# Side-chain replacements in a nanobody against a BrnT family toxin

The starting design was a 115-residue nanobody modelled against a bacterial BrnT family toxin.

Target sequence: MQWEWDDAKNVANTEKHGVSFEEALQVFTDPNGIEKEDLAHSTPKERRFWRTGRLKSGRIVTVVYTLQGDNIRLISAQERRRERREYEQAKKGAKG

Starting nanobody: EVQLVESGGGLVQTGDSLRLSCAASGSDAAIDAMAWFRQAPGKQRELVARVILLNYTTYADFAKVRFTISRDTAKQTVYLQMSSLRPEDTAVYYCAVRILFDEYWGQGTQVTVSS

This is the structural model for those sequences.
């Protein structure tokens, strides 16, 4: 299993959103991360998901990804106002 | 530091079932993959089964029918349910987890299947 992405999309995402896919991987180690299936874009052959988590920089980023065999493919990464709000509200309600 | 503790191994007879467990501790980070490997005497370590992210599973051919991998994310625990065991399943079974690019391994648990 490995993490993968299109290099051109990584460059474009970095220029447009200020987040590289390398940096965005940090959302997957956040135990408070919120993950959902994107039912509107999922098909039986290709399921699509998004995960919102906190980067080491403190930014809260939402990553869109798909599963392709044993590989996890990143599609986009950006800060999203609604998902950040949901993340912050869930964190306030979750006590360790 | 991540610590993995396997349990559930032992001596059983052909046809029996066993359930292996592996609990991960020592890290707050989410685990993106959990797997079972096995190593029989004189053979190379081989994948048995793997589960990633939202329970996407992969099995070795010998395991597809007889073994089931599952995880309990809240307990950070992965299981291997083994049924219809055969002498050739005799091996040390190892739990492995991955956090991005870092792999962590358990000490192994012995499974011995007598004829």

Residues are numbered sequentially along each chain, not by an antibody convention. All three binding loops met the target. In CDR1, Ala30 formed a backbone-to-backbone hydrogen bond with target Thr29. In CDR2, Leu53 nestled among target Phe28, Tyr65 and Ile72, while Arg50 formed a salt bridge with target Asp70. In CDR3, Arg98 engaged target Met1, and Leu100 and Phe101 covered target Trp3 and Leu25.

All structures and binding changes described here were computed, not measured. Each mutant was compared with the template, meaning the best design so far, and only a replacement that improved on it was carried forward.

## 1. L53F

Leu53 in CDR2, which lay against target Phe28, Tyr65 and Ile72, was replaced by phenylalanine. Of the two designs, the template was predicted to be the better binder. The mutant could not be placed reliably on the target. A rigid ring may have been too bulky for this hydrophobic site.

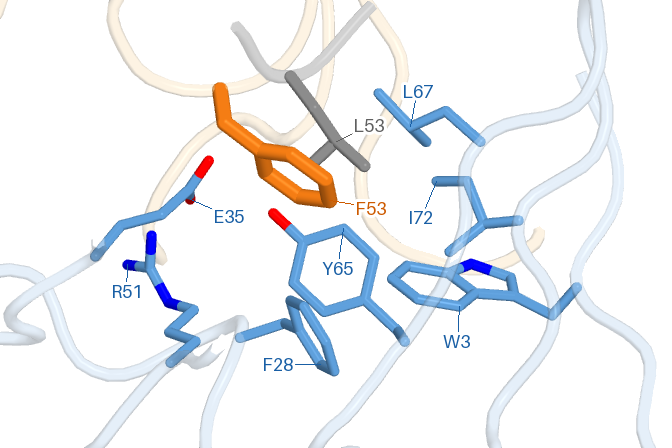
L53F near target Phe28, Tyr65 and Ile72, with the old side chain gray, the new one orange and target residues blue. Each close-up shows one of several predicted models, with close polar atoms joined by dashes; the discussion ignores those that don't recur across predictions.

## 2. D28N

Asp28 in CDR1, which only grazed target Pro31, became asparagine. Predicted binding was essentially unaffected, and the template was kept. Asn28 made the same glancing contact, suggesting that charge mattered little at this edge. Elsewhere, binder Tyr56 gained contact with target Phe49, and binder Ile52 lost contact with target Met1.

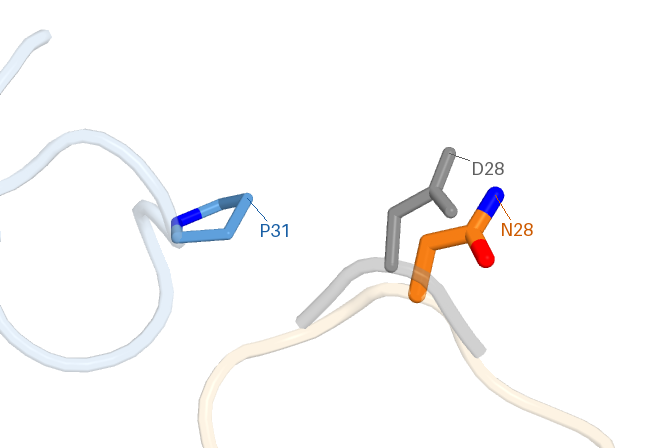
D28N beside target Pro31.

## 3. Y56R

Tyr56 in CDR2 rested on target Leu67 and was exchanged for arginine. The mutant was predicted to bind the target worse. No dependable bound structure emerged, but a flat aromatic ring probably suited the nonpolar leucine better than a flexible, charged chain did.

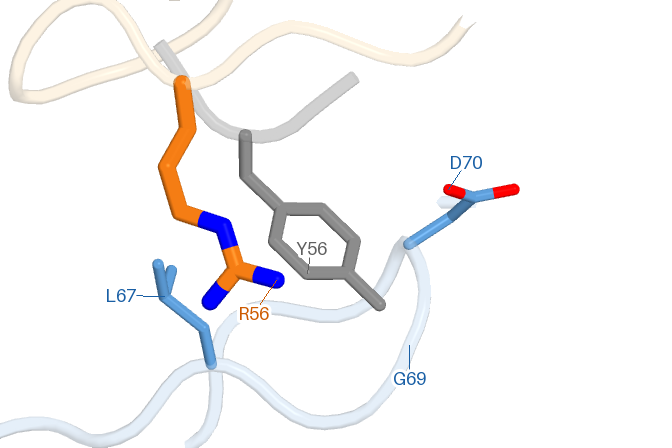
Y56R with target Leu67, Gly69 and Asp70.

## 4. F101V

Valine replaced Phe101, a CDR3 residue covering target Trp3 and Leu25. Modelling suggested that the nanobody lost affinity. Its new contacts were uncertain, although valine, while still hydrophobic, was plausibly too short to span both target side chains.

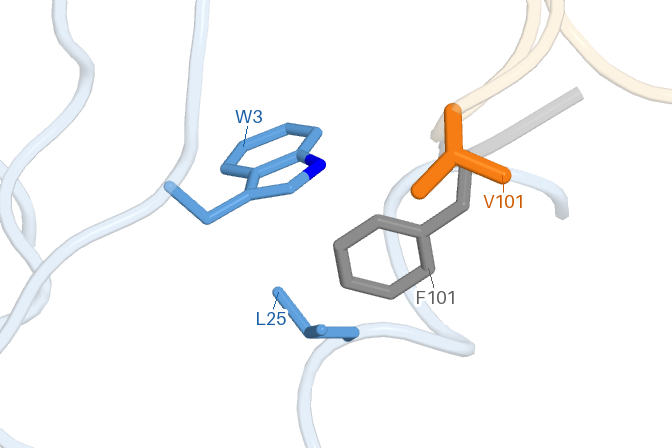
F101V with target Trp3 and Leu25.

## 5. R50I

Arg50 in CDR2, the salt-bridge partner of target Asp70, was changed to isoleucine. In the modelled complex, the mutant bound less favorably than the template. Its position on the target was poorly defined. Isoleucine cannot pair with a carboxylate, so losing the salt bridge was a likely cause.

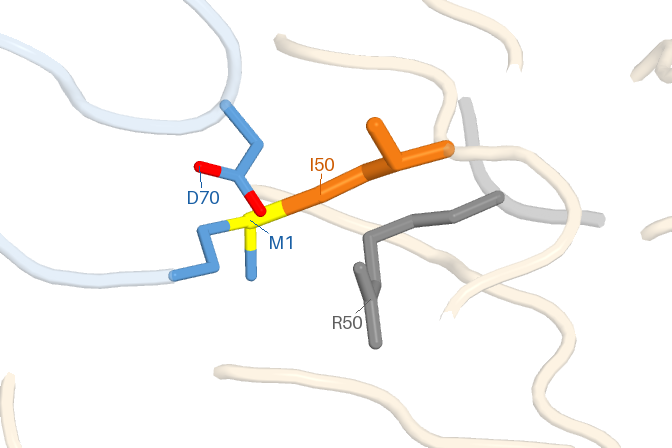
R50I with target Met1 and Asp70.

## 6. I99V

Ile99 in CDR3, which just brushed target Thr29, was shortened to valine. Between mutant and template, the calculations favored the template. They gave no clear binding geometry, and so marginal a contact did not explain the loss. Ile99 may instead have supported the shape of its loop.

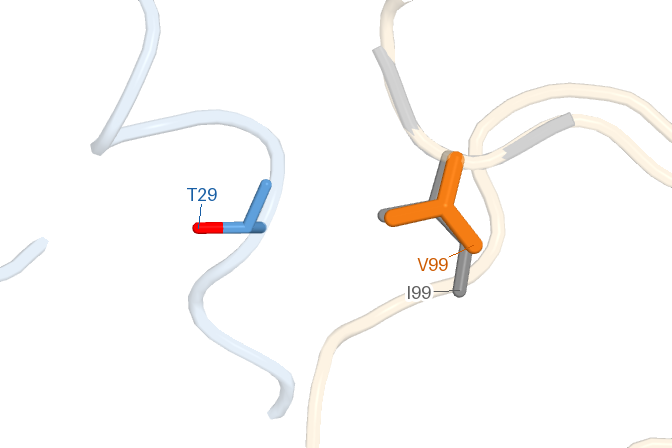
I99V beside target Thr29.

## 7. F101D

Aspartate was substituted for Phe101, the CDR3 ring lying on target Trp3 and Leu25. Predicted binding suffered. The mutant found no convincing placement, perhaps because a short, charged group is costly to strip of water and gains little from a nonpolar surface.

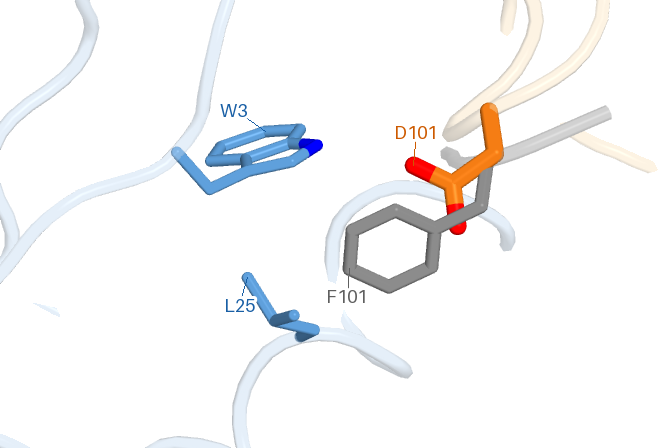
F101D with target Trp3 and Leu25.

## 8. F101Y

Binder Phe101, still in contact with target Trp3 and Leu25, was next replaced by tyrosine. This mutant was predicted to bind better and became the template. Tyr101 touched the same two residues, so the contacts alone did not explain the gain. Tyrosine preserved the aromatic face, and its hydroxyl may have suited an edge exposed to water.

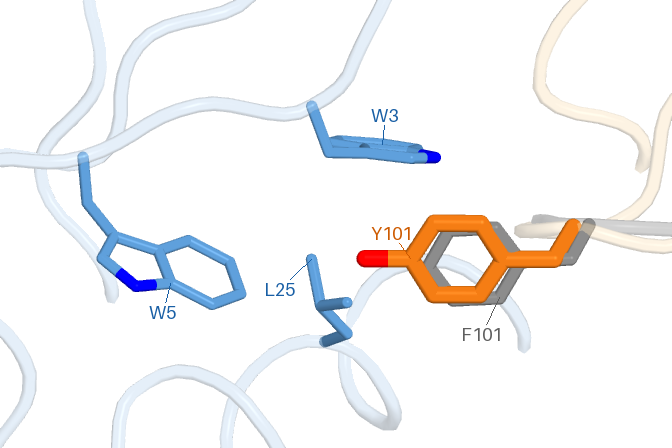
F101Y with target Trp3, Trp5 and Leu25.

## 9. R50K

In the new template, Arg50 of CDR2 touched target Met1 as well as pairing with target Asp70. Modelling indicated that, upon its replacement by lysine, the nanobody lost affinity. Lys50 kept the salt bridge but not the Met1 contact, and binder Thr58 lost a hydrogen bond to target Asp70. Charge alone therefore seemed insufficient. Arginine's longer reach and broad guanidinium group may have organized the surrounding contacts.

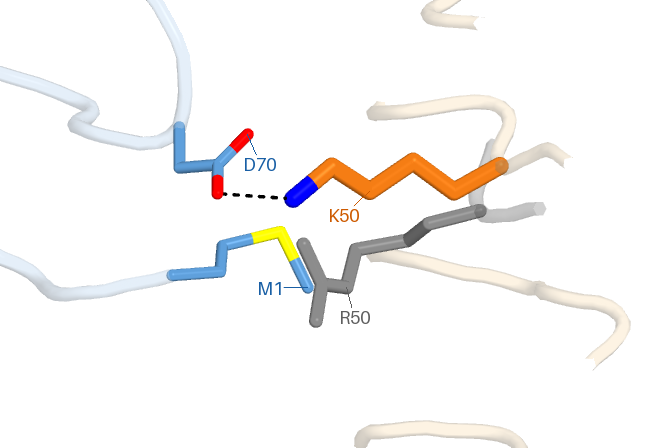
R50K with target Met1 and Asp70.

## 10. R98F

Arg98 in CDR3, which lay against target Met1 and hydrogen-bonded to its backbone, became phenylalanine. In the computed complex, the mutant bound far less favorably than the template. No trustworthy arrangement was obtained. A broad, inflexible ring without polar groups may have fitted poorly beside the target's N-terminus.

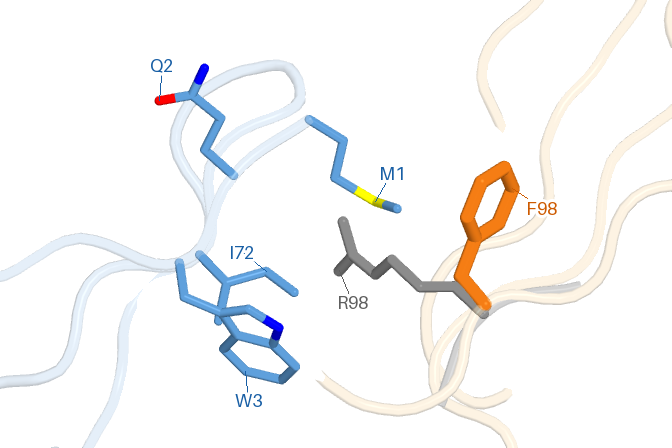
R98F laid onto the template's pose, with target Met1, Gln2, Trp3 and Ile72.

## 11. L53I

Leu53 of CDR2, seated among target Phe28, Tyr65 and Ile72, was exchanged for its isomer isoleucine. Of the pair, the template was by far the better predicted binder. The mutant's interface could not be established. Because size and hydrophobicity hardly changed, shape was the probable cause: isoleucine branches closer to the backbone.

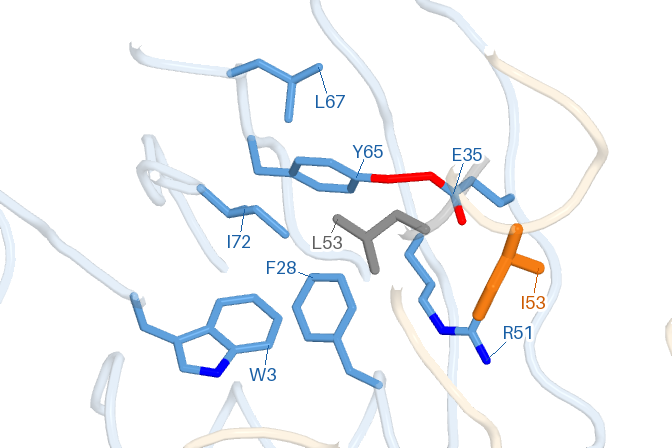
L53I with target Phe28, Tyr65 and Ile72.

## 12. Y101L

Leucine replaced Tyr101, which lay over target Trp3 and Leu25 from CDR3. Computed binding suffered greatly, and the mutant had no well-defined orientation on the target. Taken with the valine and aspartate results, this suggested a need for an aromatic face, which even a sizeable aliphatic chain could not supply.

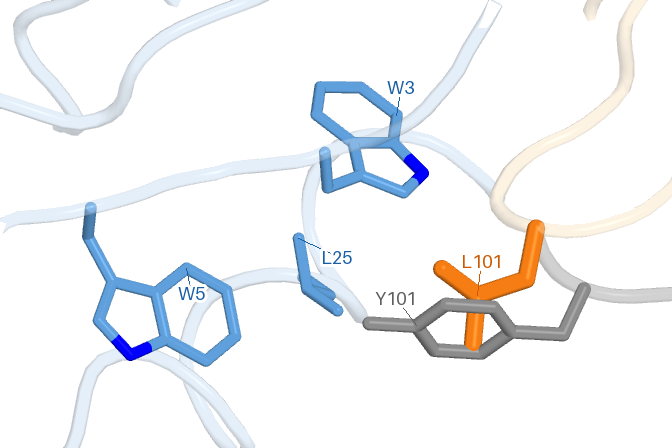
Y101L with target Trp3, Trp5 and Leu25.

## 13. L53Y

Tyrosine was introduced at Leu53, the CDR2 contact with target Phe28, Tyr65 and Ile72. The mutant was predicted to bind much worse. Its contacts were uncertain, but like phenylalanine and isoleucine, tyrosine probably mismatched a site that suited leucine's shape. Burying a hydroxyl may have added to the cost.

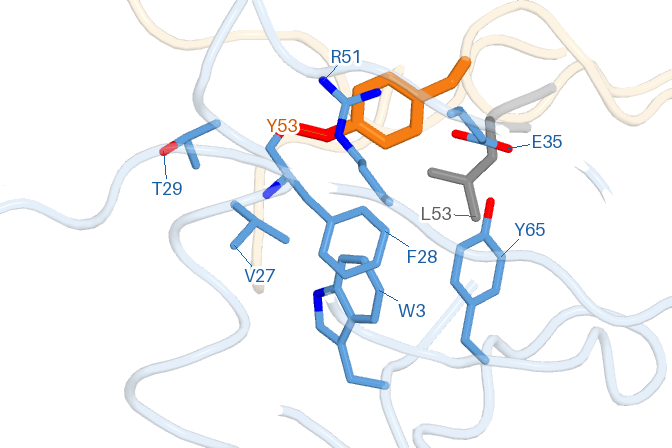
L53Y with target Phe28, Glu35, Arg51 and Tyr65.

## 14. I99Y

Ile99 of CDR3, in slight contact with target Thr29, was enlarged to tyrosine. Modelling pointed to a large loss of affinity and left the binding mode unresolved. Again the contacts offered no explanation. Since both a smaller and a larger residue fared worse, isoleucine may have helped position its CDR3 neighbors.

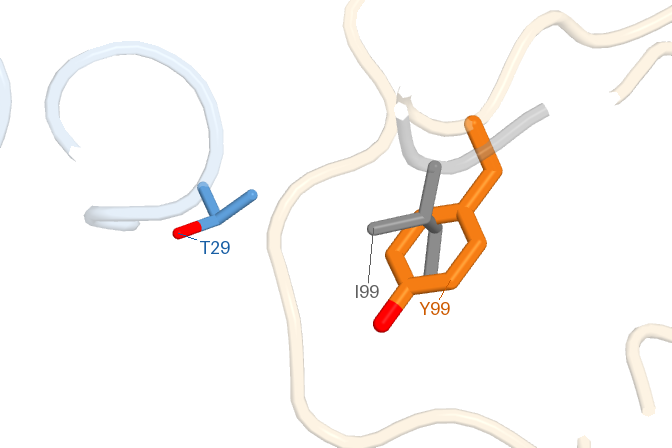
I99Y beside target Thr29.

## 15. R98N

Arg98 of CDR3, which touched target Met1 and donated a hydrogen bond to its backbone, became asparagine. In the modelled complex, the mutant bound more favorably than the template, and R98N was carried forward with F101Y. Asn98 still touched Met1 but lacked the hydrogen bond, so no new contact accounted for the gain. A compact polar residue may have been easier to accommodate here than either arginine or phenylalanine.

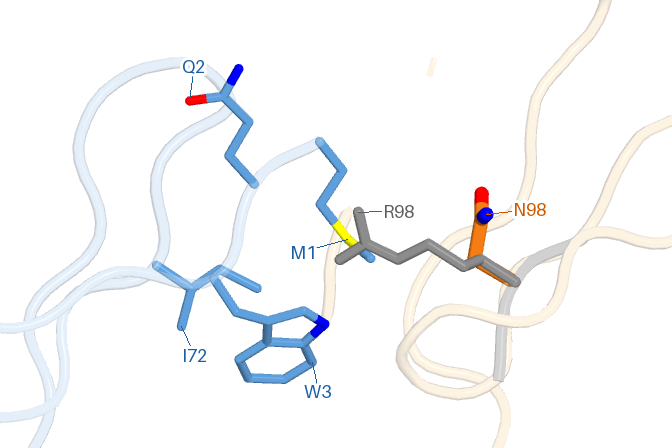
R98N with target Met1, Gln2, Trp3 and Ile72.

## 16. A30Y

Ala30 in CDR1 rested on target Thr29, their backbones joined by a hydrogen bond, and was replaced by tyrosine. The better predicted binder of the two was the template. Tyr30 kept both interactions and also reached target Phe28 and Arg51, so lost contacts were not the explanation. Fitting the ring may have cost more in strain or desolvation than the extra packing returned.

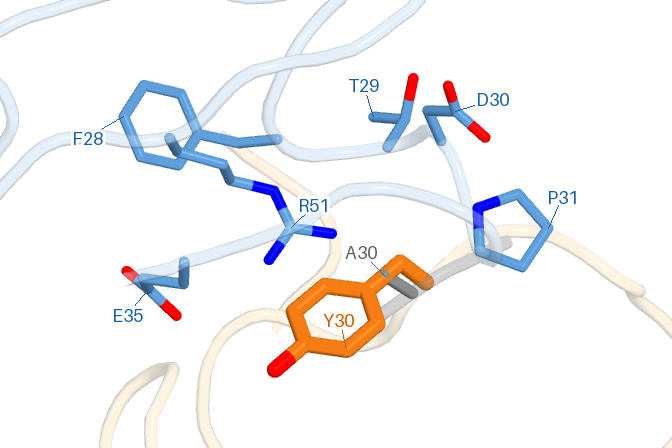
A30Y with target Phe28, Thr29 and Arg51.

## 17. D32N

Asp32 in CDR1, which lay against target Met1 and Trp3 in this template, was changed to asparagine. Predicted binding improved greatly, and the mutant became the template. Asn32 kept both contacts and added a hydrogen bond to the backbone of target Phe28. An amide can donate a hydrogen bond where a carboxylate cannot. The gain probably reflected this bond, together with removal of a charge from largely nonpolar surroundings.

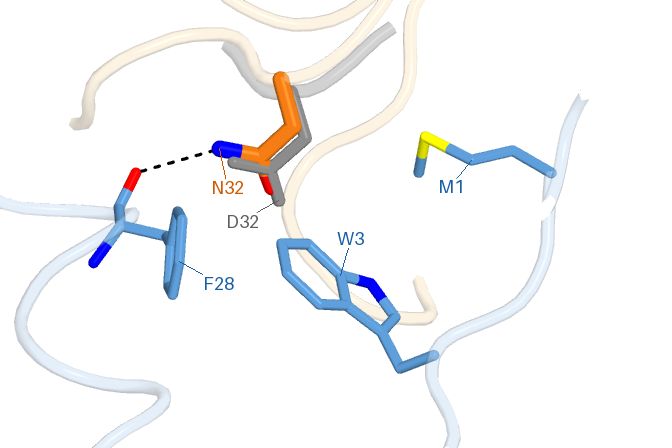
D32N with target Met1, Trp3 and Phe28.

## 18. N32H

Histidine replaced Asn32 of CDR1, which touched target Met1 and Trp3 and bonded to the backbone of target Phe28. In the computed complex, the mutant bound less favorably than the template. His32 kept the packing but lost the hydrogen bond. Elsewhere, binder Tyr56 lost its contact and hydrogen bond with target Gly69, while binder Leu53 gained contact with target Glu35. The larger ring probably could not reproduce the amide's geometry and may have shifted the interface.

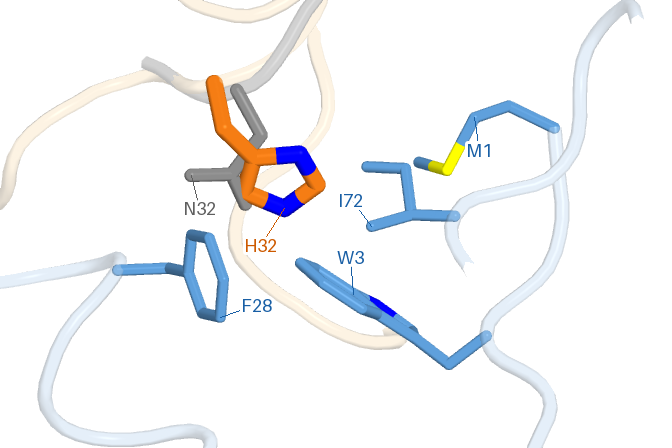
N32H with target Met1, Trp3, Phe28 and Ile72.

## The final design

The best design combined F101Y, R98N and D32N. It was predicted to bind far better than the starting nanobody, and its interface was modelled with confidence.

Final nanobody: EVQLVESGGGLVQTGDSLRLSCAASGSDAAINAMAWFRQAPGKQRELVARVILLNYTTYADFAKVRFTISRDTAKQTVYLQMSSLRPEDTAVYYCAVNILYDEYWGQGTQVTVSS

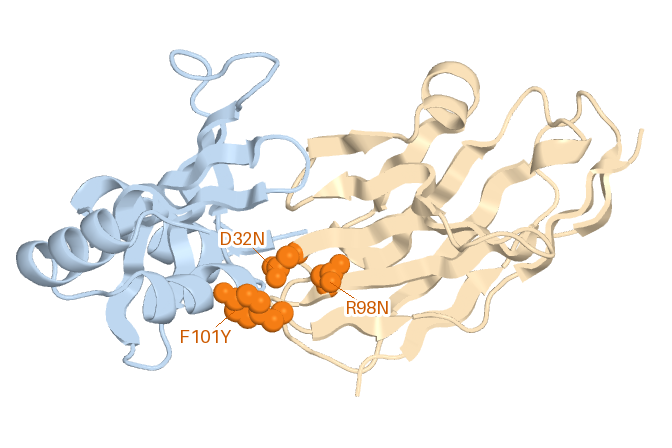
The final complex, with the target pale blue, the nanobody pale orange and the side chains that differ from the start as orange spheres.

## What the target wants from a binder

The predictions favored closely fitted packing at two patches. Target Phe28, Tyr65 and Ile72 preferred leucine at binder position 53 over isoleucine or a ring. Target Trp3 and Leu25 were covered by binder Leu100, which was never varied, and by an aromatic residue at position 101, preferably tyrosine.

Around these patches, the models favored binder Arg50 opposite target Asp70, and binder Tyr56 against target Leu67 and the Gly69 backbone. Near target Met1 they preferred small, neutral amides at binder positions 32 and 98, above all Asn32, which bonded to the backbone of target Phe28.

The predictions argued against bulky rings at binder positions 30, 32, 53 and 98, against nonaromatic residues at 101, and against exchanging Arg50 even for lysine. They also favored keeping binder Ile99, although it scarcely met the target.